A nanobody against an Enterococcus faecalis HNH endonuclease domain

The surface this nanobody covers is made mostly of loops, with the ends of short helices between them. It offers a patch of greasy side chains, including a tryptophan, a valine and an isoleucine, with charged residues around the edge. It belongs to an HNH endonuclease signature motif containing protein from Enterococcus faecalis.

The target sequence is: MITQERLKELLEYNPETGQFTNKILRGRLKVGAFAGTLRSDGYIQIRLDKKAYYAQQLAFLYMTGKLPEEVDHINRVRSDNRWVNLRESNRQENSRNRKS

The starting nanobody is: QVQLQESGGGLVQAGGSLRLSCAGSGRSENIYRVAWFRQAPGKEREFVSSIKDSKTTKVYRDSVKGRFTIARDNAANAVYLQMNSLKPEDTAVYYCAAPFIKEPKLYWGQGTQVTVSS

In silico complex, binder last:
Amino acid sequence: MITQERLKELLEYNPETGQFTNKILRGRLKVGAFAGTLRSDGYIQIRLDKKAYYAQQLAFLYMTGKLPEEVDHINRVRSDNRWVNLRESNRQENSRNRKS
Amino acid sequence: QVQLQESGGGLVQAGGSLRLSCAGSGRSENIYRVAWFRQAPGKEREFVSSIKDSKTTKVYRDSVKGRFTIARDNAANAVYLQMNSLKPEDTAVYYCAAPFIKEPKLYWGQGTQVTVSS
Repeated sequence: MITQERLKELLEYNPETGQFTNKILRGRLKVGAFAGTLRSDGYIQIRLDKKAYYAQQLAFLYMTGKLPEEVDHINRVRSDNRWVNLRESNRQENSRNRKS
Repeated sequence: QVQLQESGGGLVQAGGSLRLSCAGSGRSENIYRVAWFRQAPGKEREFVSSIKDSKTTKVYRDSVKGRFTIARDNAANAVYLQMNSLKPEDTAVYYCAAPFIKEPKLYWGQGTQVTVSS
């Protein structure tokens, strides 16, 4: 499980734009390049230290120091990870609000 | 259209206080989630503080922790940023930003100037 300190060593998060950028050279990614891959379900996925994370979870870890289990996108655009667009939710609430 | 309006800026001496307000115009959706940003001359805009709707996750930039307090006033449909122990480095234009559920974009206010003299 990645720590906030490790996350901040690897990536910069811009709460205004919702984007993560690399602070160090990682694999084929250059310093300053945008981090993450758009999944077919619309979420952004970022791999760090051999583990995959949702970008919205990393945003909460970066900003609050806690890695949440569930994060909602308020405007329902799954790739929009601007800080004000993210809401922490518990597993029970996500299950009730999930649509097919 | 939804617009946000900041107010409460001004000129204050170091050590002083100001209270900023962020309110929605046009009787739009209630503003529950707000982030404050600031931009000093020649610098990039930076995050200052945010408040979210569920039991008040409040986040502060490290340099303002203990000096600034963010709070929501439901009766006024507004979010306030109480800024105490102000320093010259807090001088900036302060902006509030909020999402609205029915819109895919982030709404910004026009900004309010805060100037802290030494």

All structures here are computed, and each change in binding is a model's estimate, not a measurement. Numbering runs sequentially along each chain, without an antibody scheme.

At the start, the binder's framework residues Phe37, Arg45 and Trp108 gather around the target's Glu16, while framework Phe47 lies against the target's Pro15, Met63 and Trp83. CDR2 also meets Trp83, CDR1 reaches the target's Ile74, and CDR3 covers its Arg82 and Val84. Every substitution is made in the binder, and each trial is compared with the best design so far, which we call the reference.

We begin in CDR2 with S50D, which is expected to be a weaker binder. Ser50 makes a hydrogen bond to the target's Trp83. With aspartate, the model cannot place the binder reliably, so there are no new contacts to inspect. A plausible reading is that a small neutral hydroxyl fits beside the tryptophan, while a larger, charged group is costly to shield from water. Serine stays.

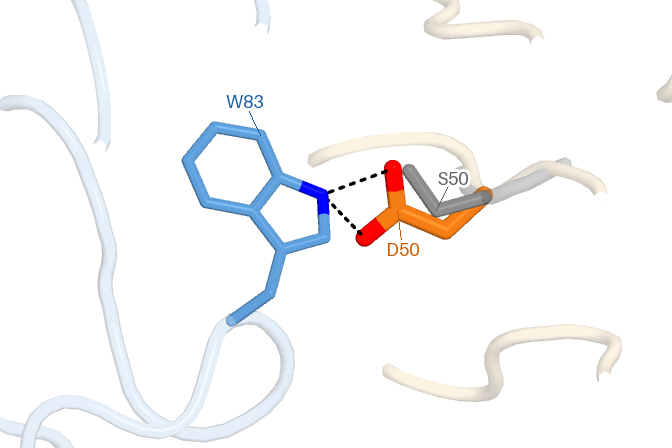
S50D is shown beside the target's Trp83, with the old side chain gray, the new one orange and target residues blue. The close-ups each come from a single predicted structure, whose polar contacts are dashed; the text follows the consensus of the predictions, so the two can differ.

Trial 2 is L106K, in CDR3, and predicted binding is far weaker. Leu106 rests against the target's Val84 and Arg82, and the lysine variant has no dependable bound arrangement. Lysine probably covers the valine poorly while bringing a positive charge toward the arginine. We keep the starting design.

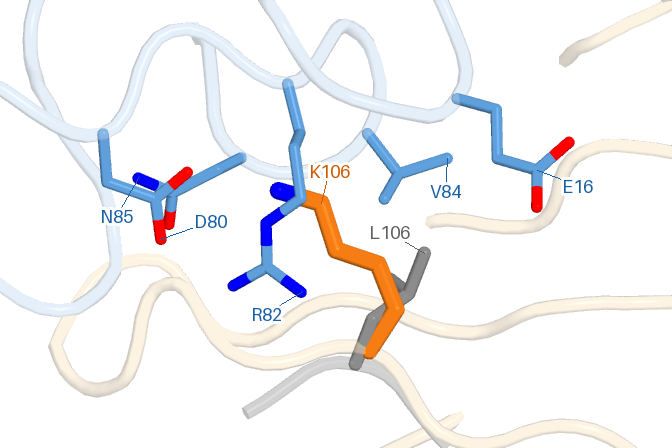
L106K, laid onto the earlier design's pose, is shown with the target's Glu16, Asp80, Arg82, Val84 and Asn85.

Trial 3 combines V34M in CDR1 with I101Y in CDR3, and the pair ranks higher. Position 34 has no lasting contact with the target as either residue, and position 101 only grazes the target's Ile74 and Asn75, before and after. The differences lie nearby. The binder's Tyr32 now leans on the target's Ile74 and Arg87. The binder's Arg33 leaves Ile74, moves away from the like charge of Arg87, and bonds to the backbone of Trp83. Meanwhile the binder's Lys52 loses touch with the target's Phe60. A resettling of CDR1 may explain the gain, but we cannot credit either substitution alone. Both enter the new reference.

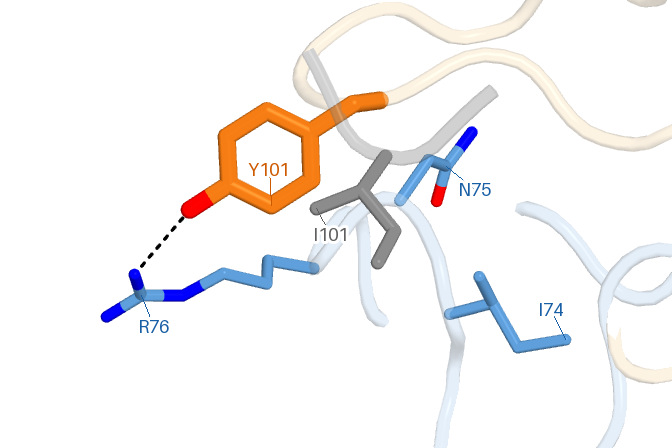
I101Y is shown with the target's Ile74, Asn75 and Arg76.

Next comes E103D in CDR3, which leaves predicted binding about the same. Glu103 bonds to the target's Asn75 through its backbone, whereas Asp103 merely brushes that residue. Next door, the binder's Lys102 picks up a backbone-to-backbone hydrogen bond with the target's Ile74 and a contact with Arg76. The loop seems to trade one hold for another, and glutamate is retained.

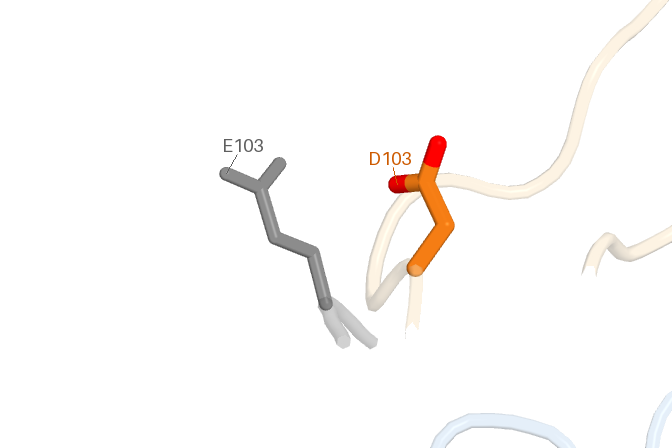
E103D is shown with the old binder laid onto the new pose and no target residue close enough to draw.

In trial 5, L106I gives a better predicted binder. Isoleucine meets the same target residues as leucine, Arg82 and Val84, so the contacts alone do not explain it. The two are equally large and nonpolar, but isoleucine branches closer to the backbone, which may improve the fit or steady this stretch of CDR3. Together with the lysine result, this suggests a site that needs a hydrophobic side chain and is sensitive to its shape. Ile106 joins the reference.

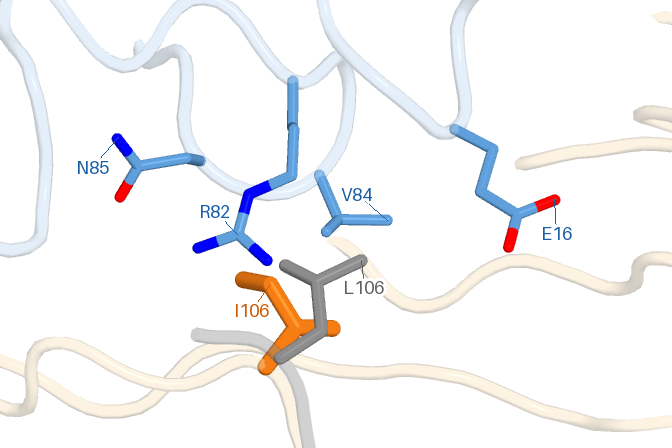
L106I is shown with the target's Glu16, Arg82, Val84 and Asn85.

With E103V, in trial 6, the design ranks lower. In the current reference Glu103 only skims the target's Asn75, and valine does likewise, so no lost contact accounts for the drop. Since aspartate was tolerated, this loop position may prefer a polar or acidic residue to a branched, greasy one. Glutamate remains.

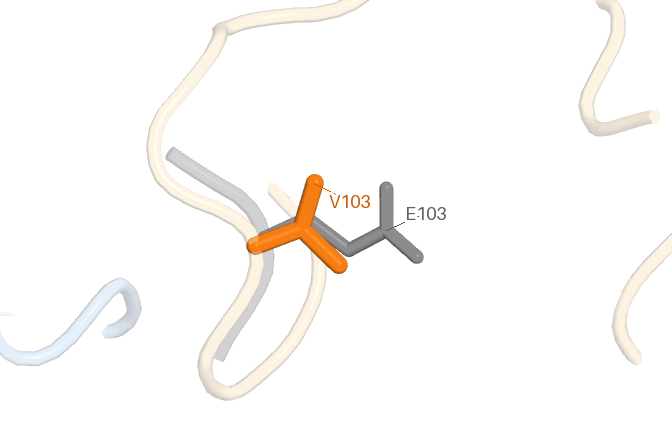
E103V is shown with no target residue close enough to draw.

Trial 7 pairs A35V in CDR1 with P104L in CDR3, and the result is less likely to bind, by the model. Val35 makes fuller contact with the target's Val84 than alanine did, and Leu104 lies against the target's Arg76. But the backbone hydrogen bonds from Pro104 to the target's Asn75 and Arg82 are gone. So are the contacts of the binder's Tyr32, Phe37 and Pro99 with the target's Ile74, Pro15 and Val84, respectively. Proline may have held the loop in shape, or valine may crowd its neighbours, and this trial cannot separate the two. Neither is kept.

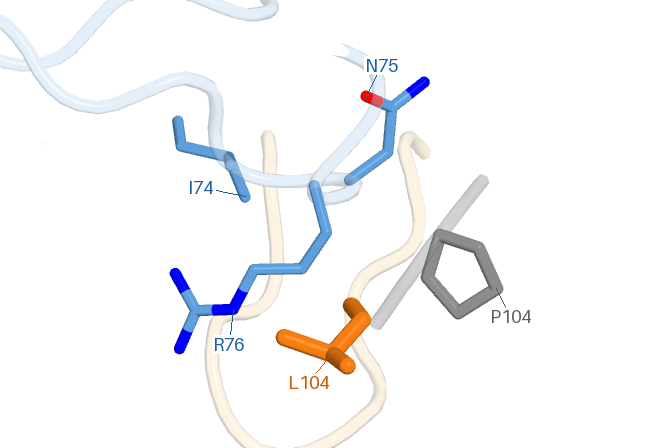
P104L is shown with the target's Ile74, Asn75 and Arg76, with the old binder laid onto the new pose.

Trial 8, R33K in CDR1, yields a poorer predicted binder. By now Arg33 bonds to the backbone of the target's Trp83 and Leu86 and rests against Trp83 and Val84. Lysine does all the same things, so the contacts leave the result unexplained. Its single amino group may satisfy the backbone less well than arginine's broad, flat tip. Preserving charge does not make two residues interchangeable, and the reference stands.

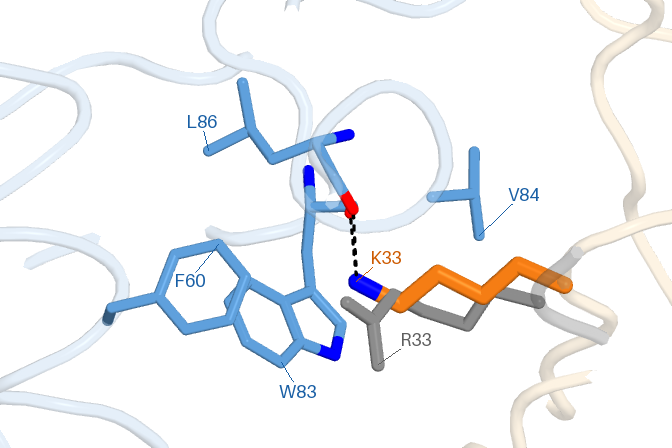
R33K is shown with the target's Phe60, Trp83, Val84 and Leu86.

For trial 9 we have K102Y in CDR3, with essentially no change in predicted binding. Lys102 shares a backbone hydrogen bond with the target's Ile74, but also sits near the positive Arg76. Tyrosine keeps no consistent contact with the target. Losing a bond and relieving a repulsion may roughly cancel. Lysine stays.

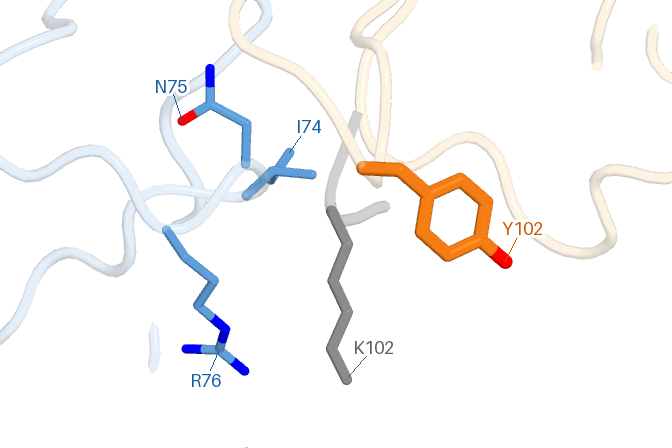
K102Y is shown with the target's Ile74, Asn75 and Arg76.

Trial 10 makes Y32N in CDR1 and P99A in CDR3, and this variant ranks far lower. In the reference, Tyr32 covers the target's Ile74 and Arg87, while Pro99 covers Ile74 and Val84. After the change, the model finds no convincing placement. Both replacements are smaller and could strip cover from Ile74, though we cannot apportion the blame. Both are dropped.

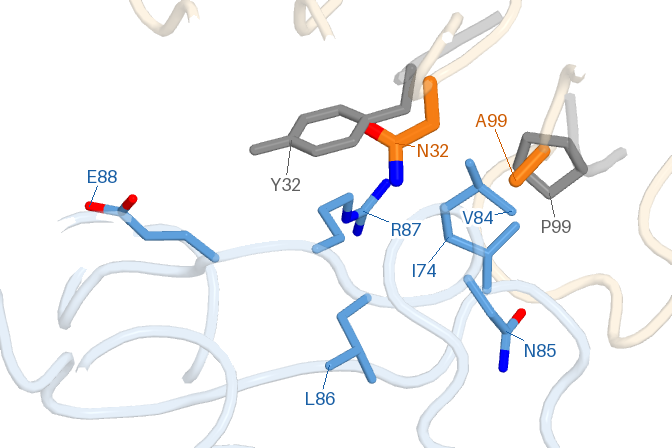
Y32N and P99A, laid onto the earlier design's pose, are shown with the target's Ile74, Val84, Asn85, Leu86, Arg87 and Glu88.

Trial 11 tests P99R alone, and it is expected to be a much weaker binder. Again the bound arrangement is uncertain. Proline sets a compact, nonpolar ring against the target's Ile74 and Val84, and restricts the backbone at the start of CDR3. A long, charged, flexible arginine probably serves neither purpose. Proline is retained.

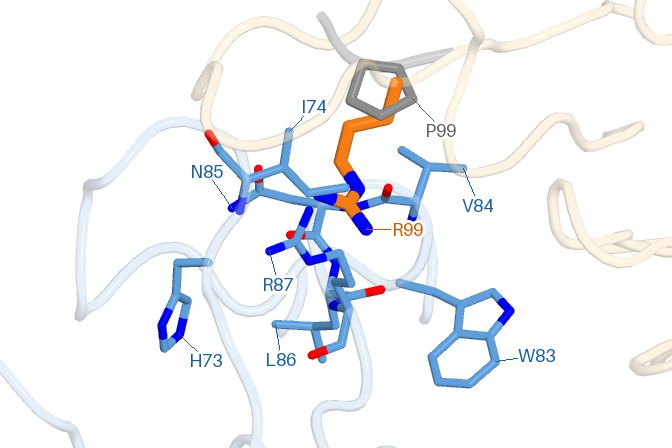
P99R, laid onto the earlier design's pose, is shown with the target's His73, Ile74, Trp83, Val84, Asn85, Leu86 and Arg87.

In trial 12 the substitution is R33N, and predicted binding is stronger. Arginine bonded to the backbone of the target's Trp83 and Leu86. The shorter asparagine bonds to the backbone of Val84 and Leu86, and touches Ile74. The binder's Lys52 now lies against the target's Phe60 and Trp83 and bonds to the Trp83 backbone. Some contacts go: the binder's Tyr32 leaves Ile74 and Arg87, and its Arg45 no longer presses against Glu16. We can infer that a short, neutral amide satisfies the target backbone while leaving room for Lys52, something neither long, positive side chain would do as well. This becomes the reference.

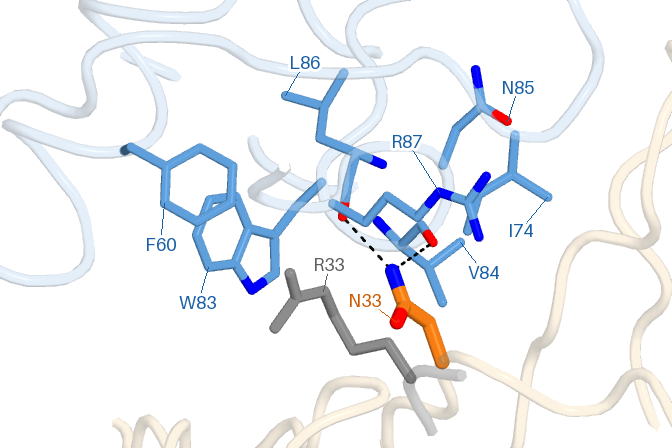
R33N is shown with the target's Phe60, Ile74, Trp83, Val84, Asn85, Leu86 and Arg87.

Trial 13, N30S in CDR1, ranks about level with the reference. Neither asparagine nor serine holds a persistent contact with the target, which fits an exchange of small polar residues outside the interface. Asn30 stays.

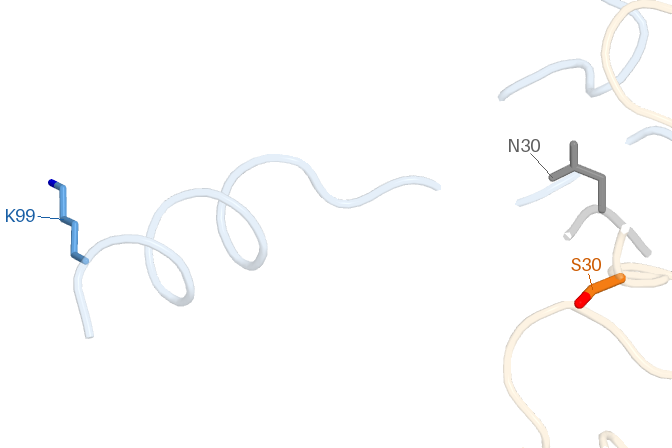
N30S is shown with the target's Lys99.

Y32Q follows in trial 14, and the design is about as likely to bind, by the model. Tyr32 in this reference has no stable contact with the target. Glutamine adds a hydrogen bond to the target's Arg87, but a bond at the edge of an interface competes with water and may be worth little. We keep tyrosine.

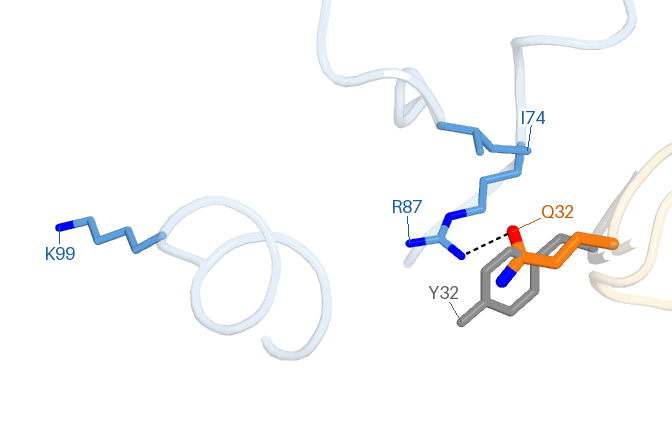
Y32Q is shown with the target's Ile74, Arg87 and Lys99.

Trial 15 is S50Y, a far poorer predicted binder. Tyrosine gives up serine's hydrogen bond to the target's Trp83, lying against that residue instead and bonding to the backbone of Leu86. The binder's Arg45 regains close contact with the target's Glu16, but its Lys52 loses both its hold on Trp83 and its contact with Phe60. The large ring appears to displace a more useful neighbour. Taken with aspartate, this points to a small, neutral residue here, and serine remains.

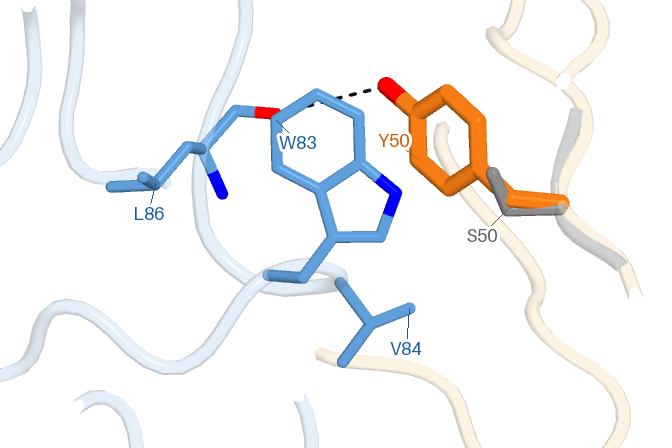
S50Y is shown with the target's Trp83, Val84 and Leu86.

With P99I, in trial 16, predicted binding is much weaker. Pro99 now touches the target's Ile74, Val84 and Asn85, and isoleucine keeps the first two. The binder's Arg45 again closes on the target's Glu16, but other contacts fall away: the binder's Asn33 with Ile74, Lys102 with Arg76, and the backbone bond from Pro104 to Asn75. Hydrophobicity alone seems insufficient. All the replacements tried here fit the idea that proline's compact, rigid ring sets the path of CDR3. The substitution is not kept.

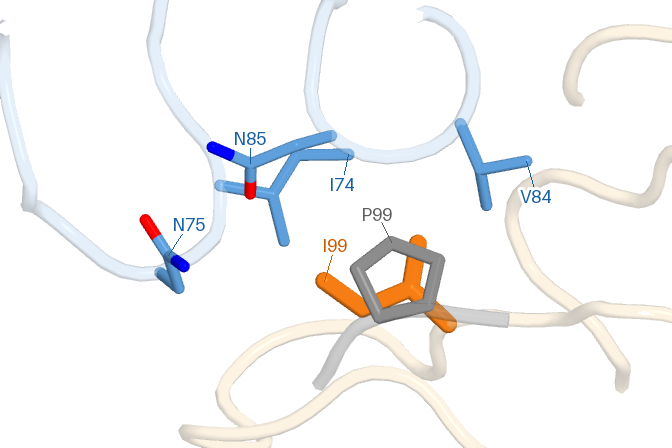
P99I is shown with the target's Ile74, Asn75, Val84 and Asn85.

The best design overall is the one from trial 12, carrying R33N, V34M, I101Y and L106I. It ranks far higher than the start, and the model is confident in its interface.

Its sequence is: QVQLQESGGGLVQAGGSLRLSCAGSGRSENIYNMAWFRQAPGKEREFVSSIKDSKTTKVYRDSVKGRFTIARDNAANAVYLQMNSLKPEDTAVYYCAAPFYKEPKIYWGQGTQVTVSS

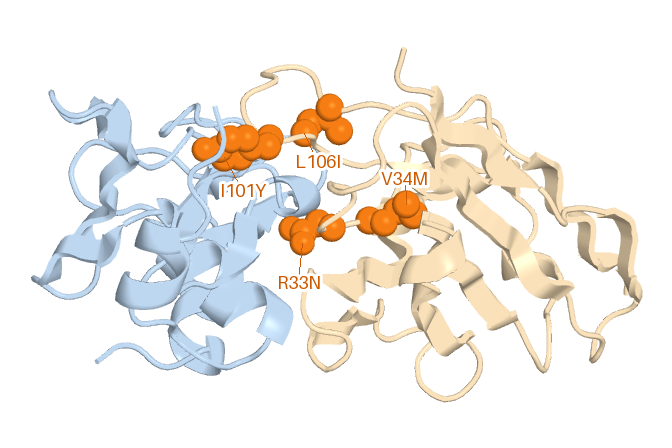
The final complex is shown with the target pale blue, the binder pale orange and the side chains that differ from the start as orange spheres.

So what does this target want? The predictions favor close cover of its Ile74, Trp83 and Val84, together with hydrogen bonds to the backbone from Trp83 to Leu86. On the binder, that means a short, neutral amide at 33, a small hydroxyl at 50 that leaves room for Lys52, proline at 99, and a hydrophobic residue at 106, with isoleucine the best of those tried. Met34 and Tyr101 are supported only as a pair. The binder's Phe37, Arg45, Phe47, Val59 and Trp108 complete the modelled interface around the target's Pro15, Glu16 and Met63, although they were never varied.

The predictions argue against charge or bulk at binder position 50, lysine at 33 or 106, valine at 103, replacing Pro99, and changing Ala35 and Pro104 together. Positions 30, 32 and 102 tolerate the single substitutions tried. Above all, they favor side chains that fit without disturbing their neighbours, since a new contact can cost more than it brings.